Engineer: The target is a bacterial type II toxin-antitoxin system HigB family toxin.

Target sequence: MRIFFMRIVSRKAVREATAEHPEWGASLNAWYKIAKNADWKNFADVRNSWKNSDVVGRFVVFDISHNRCRLIATIKYKWRMVYIRRVLSHAEYDEEEWQKS

Starting binder sequence: MTVKELVKAAIKVAKKLLGEEKLKEFKEVIEDIGEDNIKLFVDPLKKVPFEKALPYFLALLLSAISKDKKKEEEYDKIFEKGDKEADKAKSQ

Predicted structure:
């Protein structure tokens, strides 16, 4: 069986979110390591890796740092790529502005 | 650099490196990713010289289409190096 890793675009998005919100840093880094080492073929695999995840439109939304942080991604399963679109506070996420882009 | 400039350069290099079937798959990856997502790759690299950014972008795409585990790992190492360099560059 061949082991495949997801390619995350980008590490900088995680570091910038951590710099802005150091209290999210440990959870964001845990998410990054899990995603980077995952072989996500579909959303069921994503849920198995990170239970607090949901599909919202064309996005996958990860609940991070005990619901304080929402990481919004698009996942290209065919190519094993994860694109970090936004990293938002819970309040910013509830404003739903991110869905329009 | 722009997404269009990077994509055009990447295809030009890919034409020299790949056979017809692989080049078709290479172009398919670019189309499926889409400009908005490629911009997420480009923006962290705006402070990085184009000559360095292009190999990192190529590595992302070539790794994605590789069926050879050894080649895939080699390209992924290059991608990871670029990801770390983009991480160290100023975001502004």
């Amino acid at each position: 069986m061949r082991i495949f890793f997801m390619r995350i675009v980008s590490r900088k998005a995680v570091r910038e979110a951590t710099a802005e919100h150091p209290e999210w840093g440990a959870s964001l880094n845990a998410w990054y390591k899990i995603a980077k080492n995952a072989d996500w073929k579909n959303f069921a695999d994503v849920r198995n890796s990170w239970k607090n995840s949901d599909v919202v439109g064309r996005f996958v939304v990860f609940d991070i740092s005990h619901n304080r942080c929402r990481l919004i991604a698009t996942i290209k399963y065919k190519w094993r790529m994860v694109y970090i679109r936004r990293v938002l506070s819970h309040a910013e996420y509830d404003e739903e502005e991110w869905q329009k882009s | 650099m722009t997404v269009k400039e990077l994509v055009k350069a990447a295809i030009k290099v890919a034409k020299k490196l790949l056979g017809e079937e692989k080049l078709k798959e290479f172009k398919e990856v670019i189309e499926d990713i889409g400009e908005d997502n490629i911009k997420l790759f480009v923006d962290p690299l705006k402070k990085v010289p184009f000559e360095k950014a292009l190999p990192y972008f190529l590595a992302l795409l070539l790794s994605a289409i590789s069926k050879d585990k050894k080649k895939e790992e080699e390209y992924d190492k290059i991608f990871e190096k670029g990801d770390k360099e983009a991480d160290k560059a100023k975001s502004q």

Analyst: Every structure and binding outcome here comes from computation, not experiment.

Engineer: The first variant combines binder edits I33Y, L40Y and K88Q. I33 rests on target M81 and Y83, L40 on target Y83 and R85, and K88 has no steady contact. What happens?

Analyst: Predicted affinity falls sharply, with no reliable pose. Tyrosines may be too bulky against these target strands, though the edits can't be judged separately.

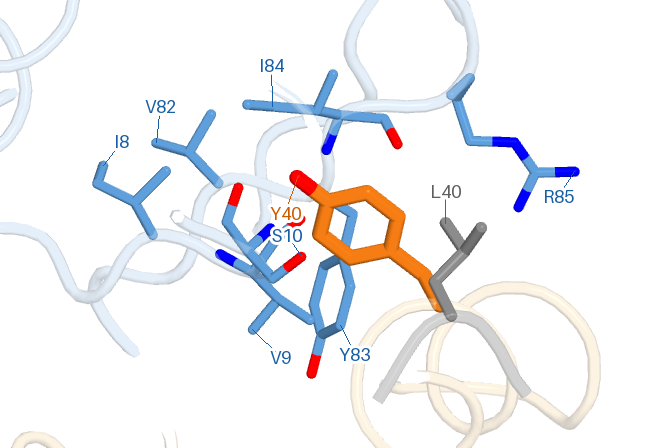
L40Y overlaid on the earlier pose near target Y83 and R85, with the old side chain gray, the new orange and target residues blue. Only one of the repeated predictions is pictured each time, with dashes for its possible hydrogen bonds; the text counts only contacts that most of the models share.

Engineer: What about L40E alone, replacing the leucine against target Y83 and R85?

Analyst: Predicted affinity falls, and the placement is uncertain. Glutamate could pair with arginine, but probably sacrifices useful nonpolar packing.

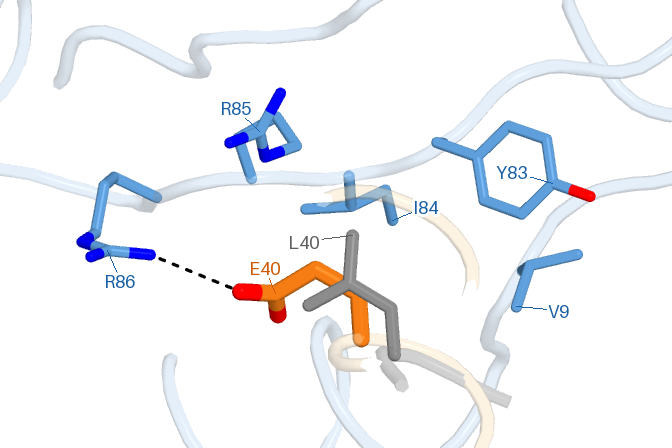
L40E near target Y83 and R85.

Engineer: Take P44D, A89K and K90N. All three original residues graze target K12, and P44 also brushes target S10.

Analyst: Predicted affinity rises, making this the current lead. D44 hydrogen-bonds to target S10, D44 and N90 lie against target K12, and K89 has no steady partner. Binder D36 gains salt bridges to target R58 and R85, and binder S91 meets target R15, while binder A86 loses its backbone bond to target K12. Aspartate plausibly suits this basic surface, but the edits share the credit.

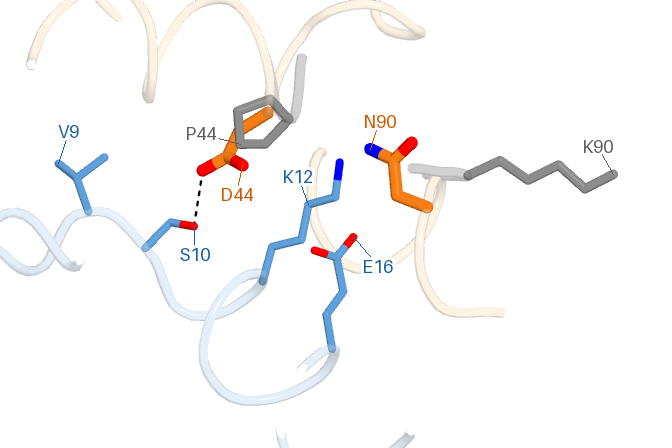
P44D and K90N near target S10 and K12.

Engineer: Binder S63, in helix 4, hydrogen-bonds to target R7. How does S63E fare?

Analyst: It brings a steep fall in predicted affinity and no dependable pose. Despite the complementary charge, glutamate may be too long for this spot.

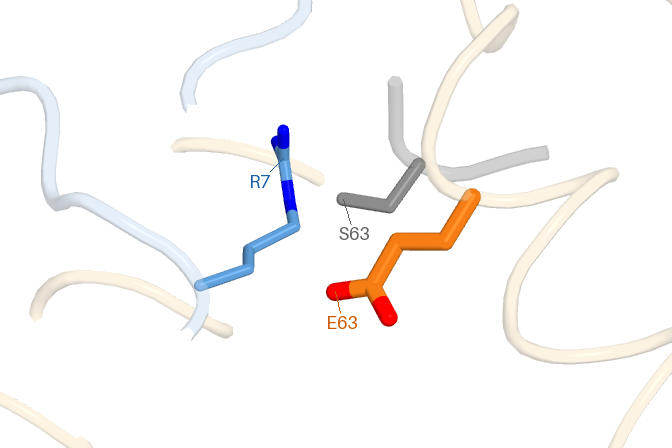
S63E overlaid on the earlier pose beside target R7.

Engineer: Consider D36Y, N37L and D44T in helix 3. D36 pairs with target R58 and R85, N37 hydrogen-bonds to target T74 and R85, and D44 bonds to target S10.

Analyst: Predicted affinity falls heavily, and no clear pose emerges. Removing two negative charges and an amide probably dismantles the polar network.

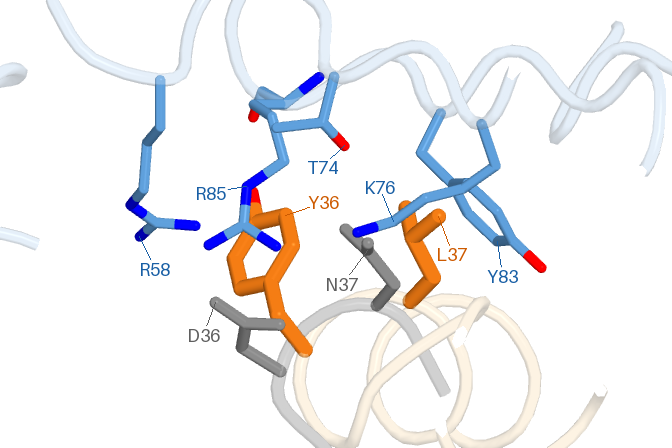
D36Y and N37L overlaid on the earlier pose near target R58, T74 and R85.

Engineer: And D44E, which keeps the charge of the aspartate touching target S10 and K12?

Analyst: The fall in predicted affinity is large, and the pose unresolved. Charge alone seems insufficient, since the extra methylene may misplace the carboxylate.

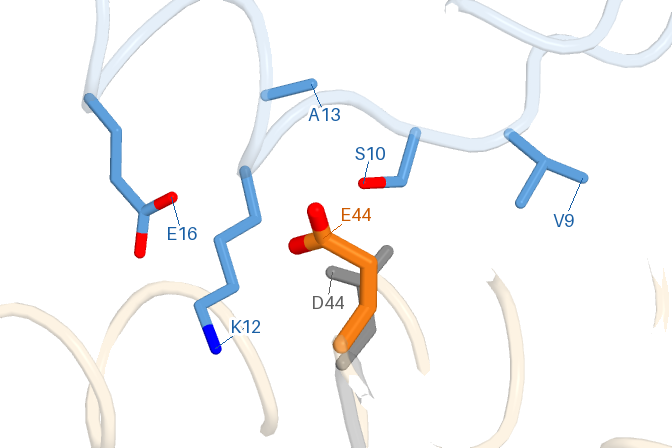
D44E overlaid on the earlier pose near target S10 and K12.

Engineer: Suppose we combine F41M, D44V and E80L. F41 sits on target V9, D44 bonds to target S10, and E80 pairs with target K36.

Analyst: Predicted affinity falls a long way, without a trustworthy pose. Valine and leucine can't supply those polar contacts, and methionine lacks the ring. Any of these could matter.

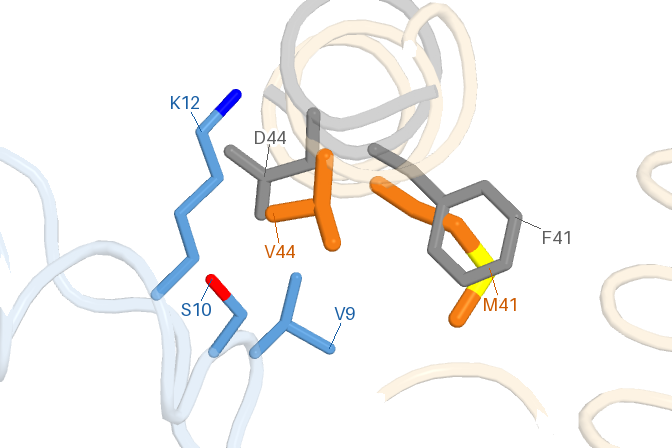
F41M and D44V overlaid on the earlier pose near target V9 and S10.

Engineer: Binder P55, in helix 4, has no steady target contact. What does P55G do?

Analyst: Predicted affinity rises, and the current lead takes on this edit. G55 has no steady contact either, but binder F79 gains packing on target V9, while binder S91 leaves target R15. Replacing a rigid proline may let the helices settle differently, though the contacts don't establish why.

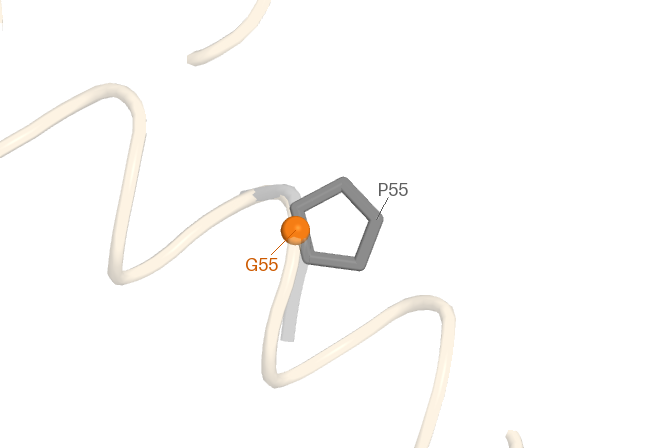
P55G, with no target residue close enough to draw.

Engineer: How about D44Q, changing the aspartate at target S10 and K12?

Analyst: Predicted affinity falls sharply, leaving no credible pose. Glutamine shares glutamate's length, suggesting that this position dislikes longer side chains.

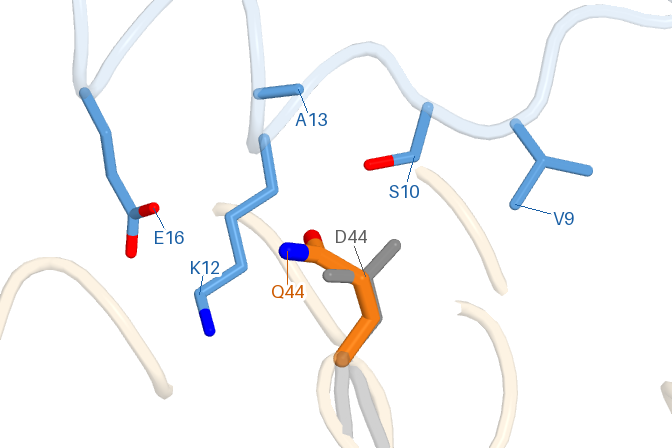
D44Q overlaid on the earlier pose near target S10 and K12.

Engineer: Binder A64 nestles against target W79. What follows from A64G?

Analyst: A large fall in predicted affinity, with the binder's position uncertain. Glycine removes the methyl group touching the tryptophan and may also loosen helix 4.

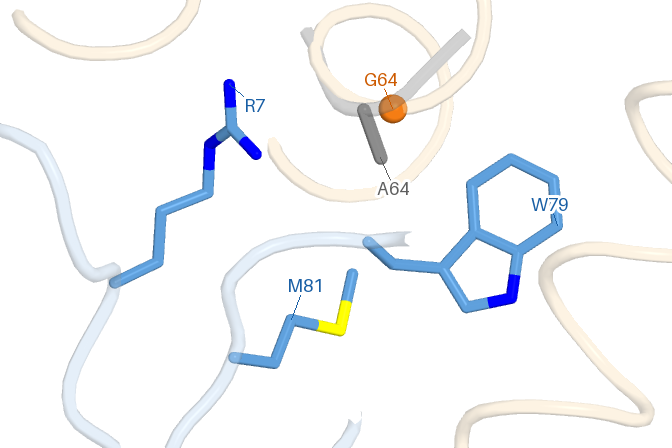
A64G overlaid on the earlier pose near target W79 and M81.

Engineer: Binder V29, in helix 2, also touches target W79. What about V29A?

Analyst: Predicted affinity rises, so V29A joins the current lead. A29 still touches that tryptophan, binder I65 gains packing against it, and binder D44 adds packing on target S10. The smaller side chain may allow a closer fit while preserving nonpolar contact.

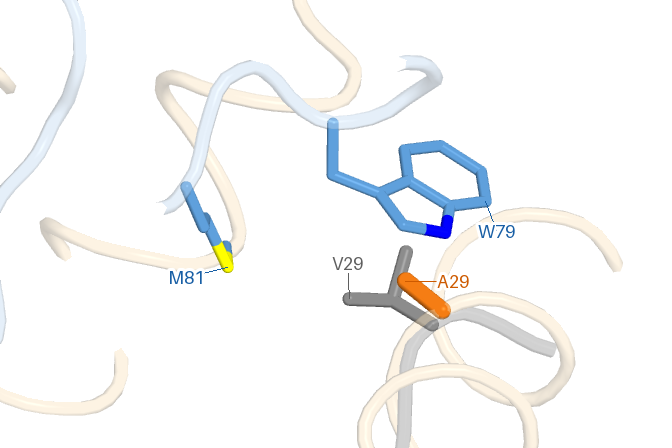
V29A near target W79 and M81.

Engineer: The binder's own K12, in helix 1, has no steady target contact. How does K12E do?

Analyst: Predicted affinity falls. E12 finds no steady partner, binder D44 loses its packing on target S10, and binder E72 loses a salt bridge to target R2. Binder K46 moves away from target K12, which should ease repulsion. The effect looks indirect, and its cause is unclear.

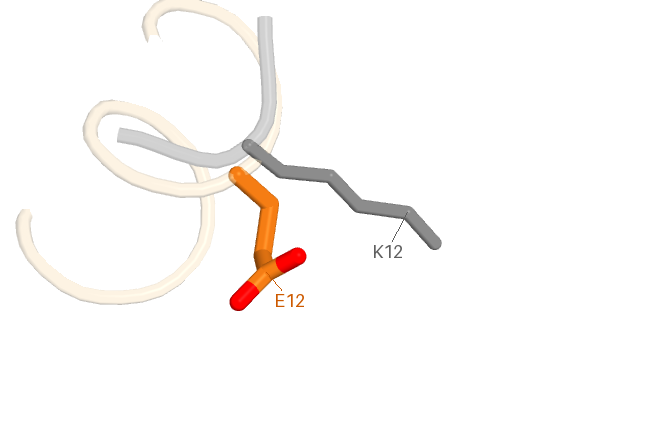
Binder K12E, with no target residue close enough to draw.

Engineer: Next come D32N, E80Q and K84E. D32 hydrogen-bonds to target K76 and W79, E80 pairs with target R11 and K36, and K84 skims target R11.

Analyst: Predicted affinity falls steeply, and no pose is convincing. Neutralizing two acids facing a basic target may cost more than the new glutamate returns, but no edit is isolated.

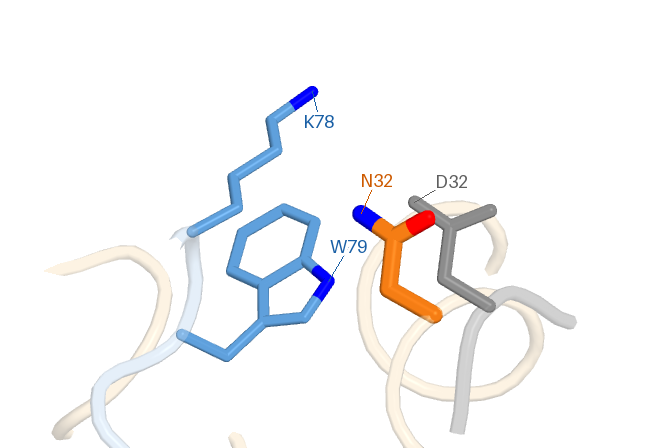
D32N overlaid on the earlier pose near target K78 and W79.

Engineer: What of T2N, D76T and K77E? Binder D76 forms salt bridges with target R2 and R7, while the other two lack steady contacts.

Analyst: Predicted affinity is essentially unchanged, and the current lead stays. T76 hydrogen-bonds to and lies against target R7, which binder S63 now leans on too. N2 and E77 have no steady partners. Binder D44 loses packing on target S10, E72 its bridge to target R2, and D83 its bond to target Y32. Gains and losses may cancel.

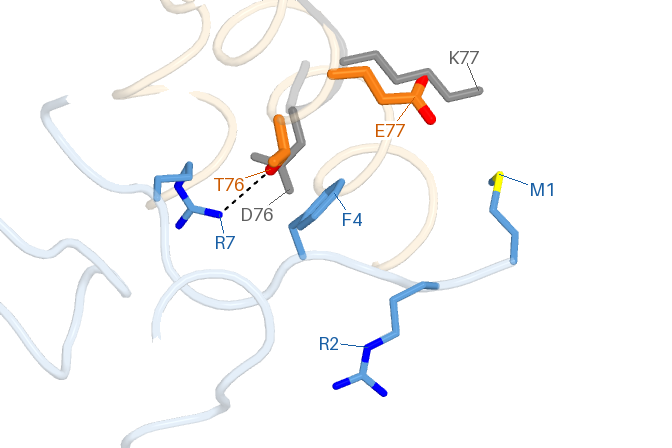
D76T and K77E near target R2 and R7.

Engineer: And I33Y by itself, where isoleucine meets target M81 and Y83?

Analyst: Predicted affinity falls markedly. Y33 keeps both partners, but binder E25 loses target W79, binder D44 loses packing on target S10, and binder K46 shifts away from target K12. The larger ring may push the binder out of its close fit.

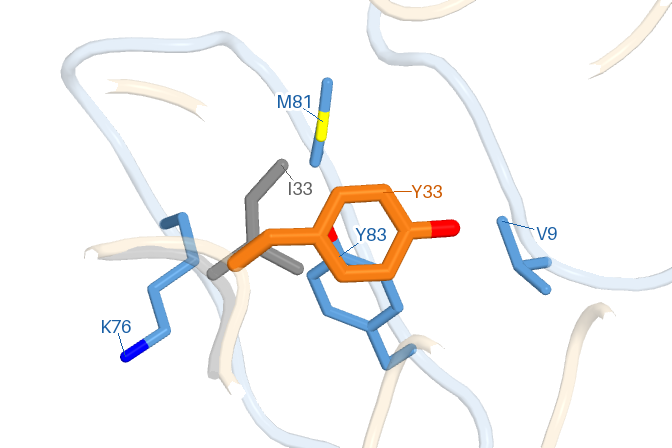
I33Y near target M81 and Y83.

Engineer: Consider L40D, D44N and D76N. L40 rests on target Y83 and R85, D44 contacts target S10 and K12, and D76 pairs with target R2 and R7.

Analyst: Predicted affinity falls far. D40 forms a salt bridge with target R85 but gives up the leucine's packing. N44 retains only target K12, and N76 rests on target F5 instead. Binder S63 gains packing on target R7, but E25 leaves target W79, and D36 loses its backbone bond and packing with target R85. The new bridge apparently can't offset the combined losses.

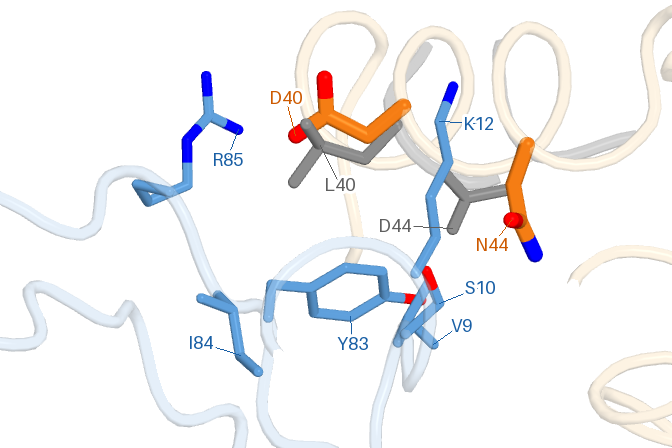
L40D and D44N near target S10, K12, Y83 and R85.

Engineer: Which design comes out best overall?

Analyst: The one carrying V29A, P44D, P55G, A89K and K90N. Its predicted affinity is far above the start's, and its modelled interface is confident.

Final binder sequence: MTVKELVKAAIKVAKKLLGEEKLKEFKEAIEDIGEDNIKLFVDDLKKVPFEKALGYFLALLLSAISKDKKKEEEYDKIFEKGDKEADKKNSQ

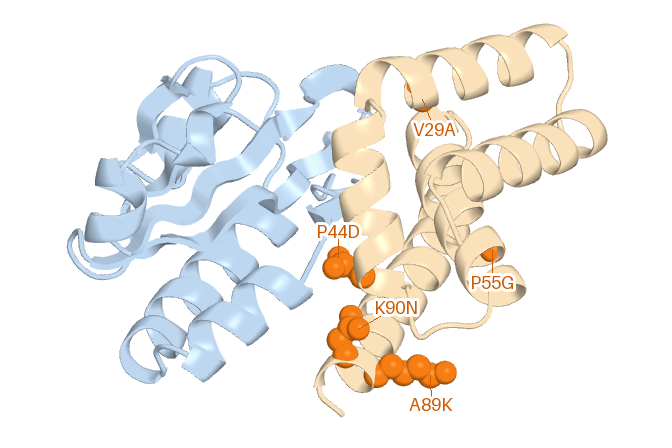
The final complex, with the target pale blue, the binder pale orange and side chains changed from the start as orange spheres.

Engineer: What does this target want from a binder?

Analyst: The predictions favor closely fitted nonpolar packing surrounded by acids. Around target W79, they prefer alanine at binder positions 29 and 64, alongside I65. Binder I33, L40, F41, L60 and F79 cover the strands bearing target R7, V9, M81 and Y83.

Polar contacts seem to need the right reach, with aspartate at binder 44 for target S10 and serine at 63 for target R7. Binder D32, D36 and N37 engage the region around target K76 and R85, while E72, D76, E80, D83 and D87 meet the target's basic residues, although threonine at 76 is tolerated in combination. Away from the interface, glycine is favored over proline at binder 55, and lysine over glutamate at 12.

The predictions argue against tyrosine at binder 33, acids at 40, longer side chains at 44 or 63, and glycine at 64. Even on this basic target, added negative charge appears a poor trade for a close fit.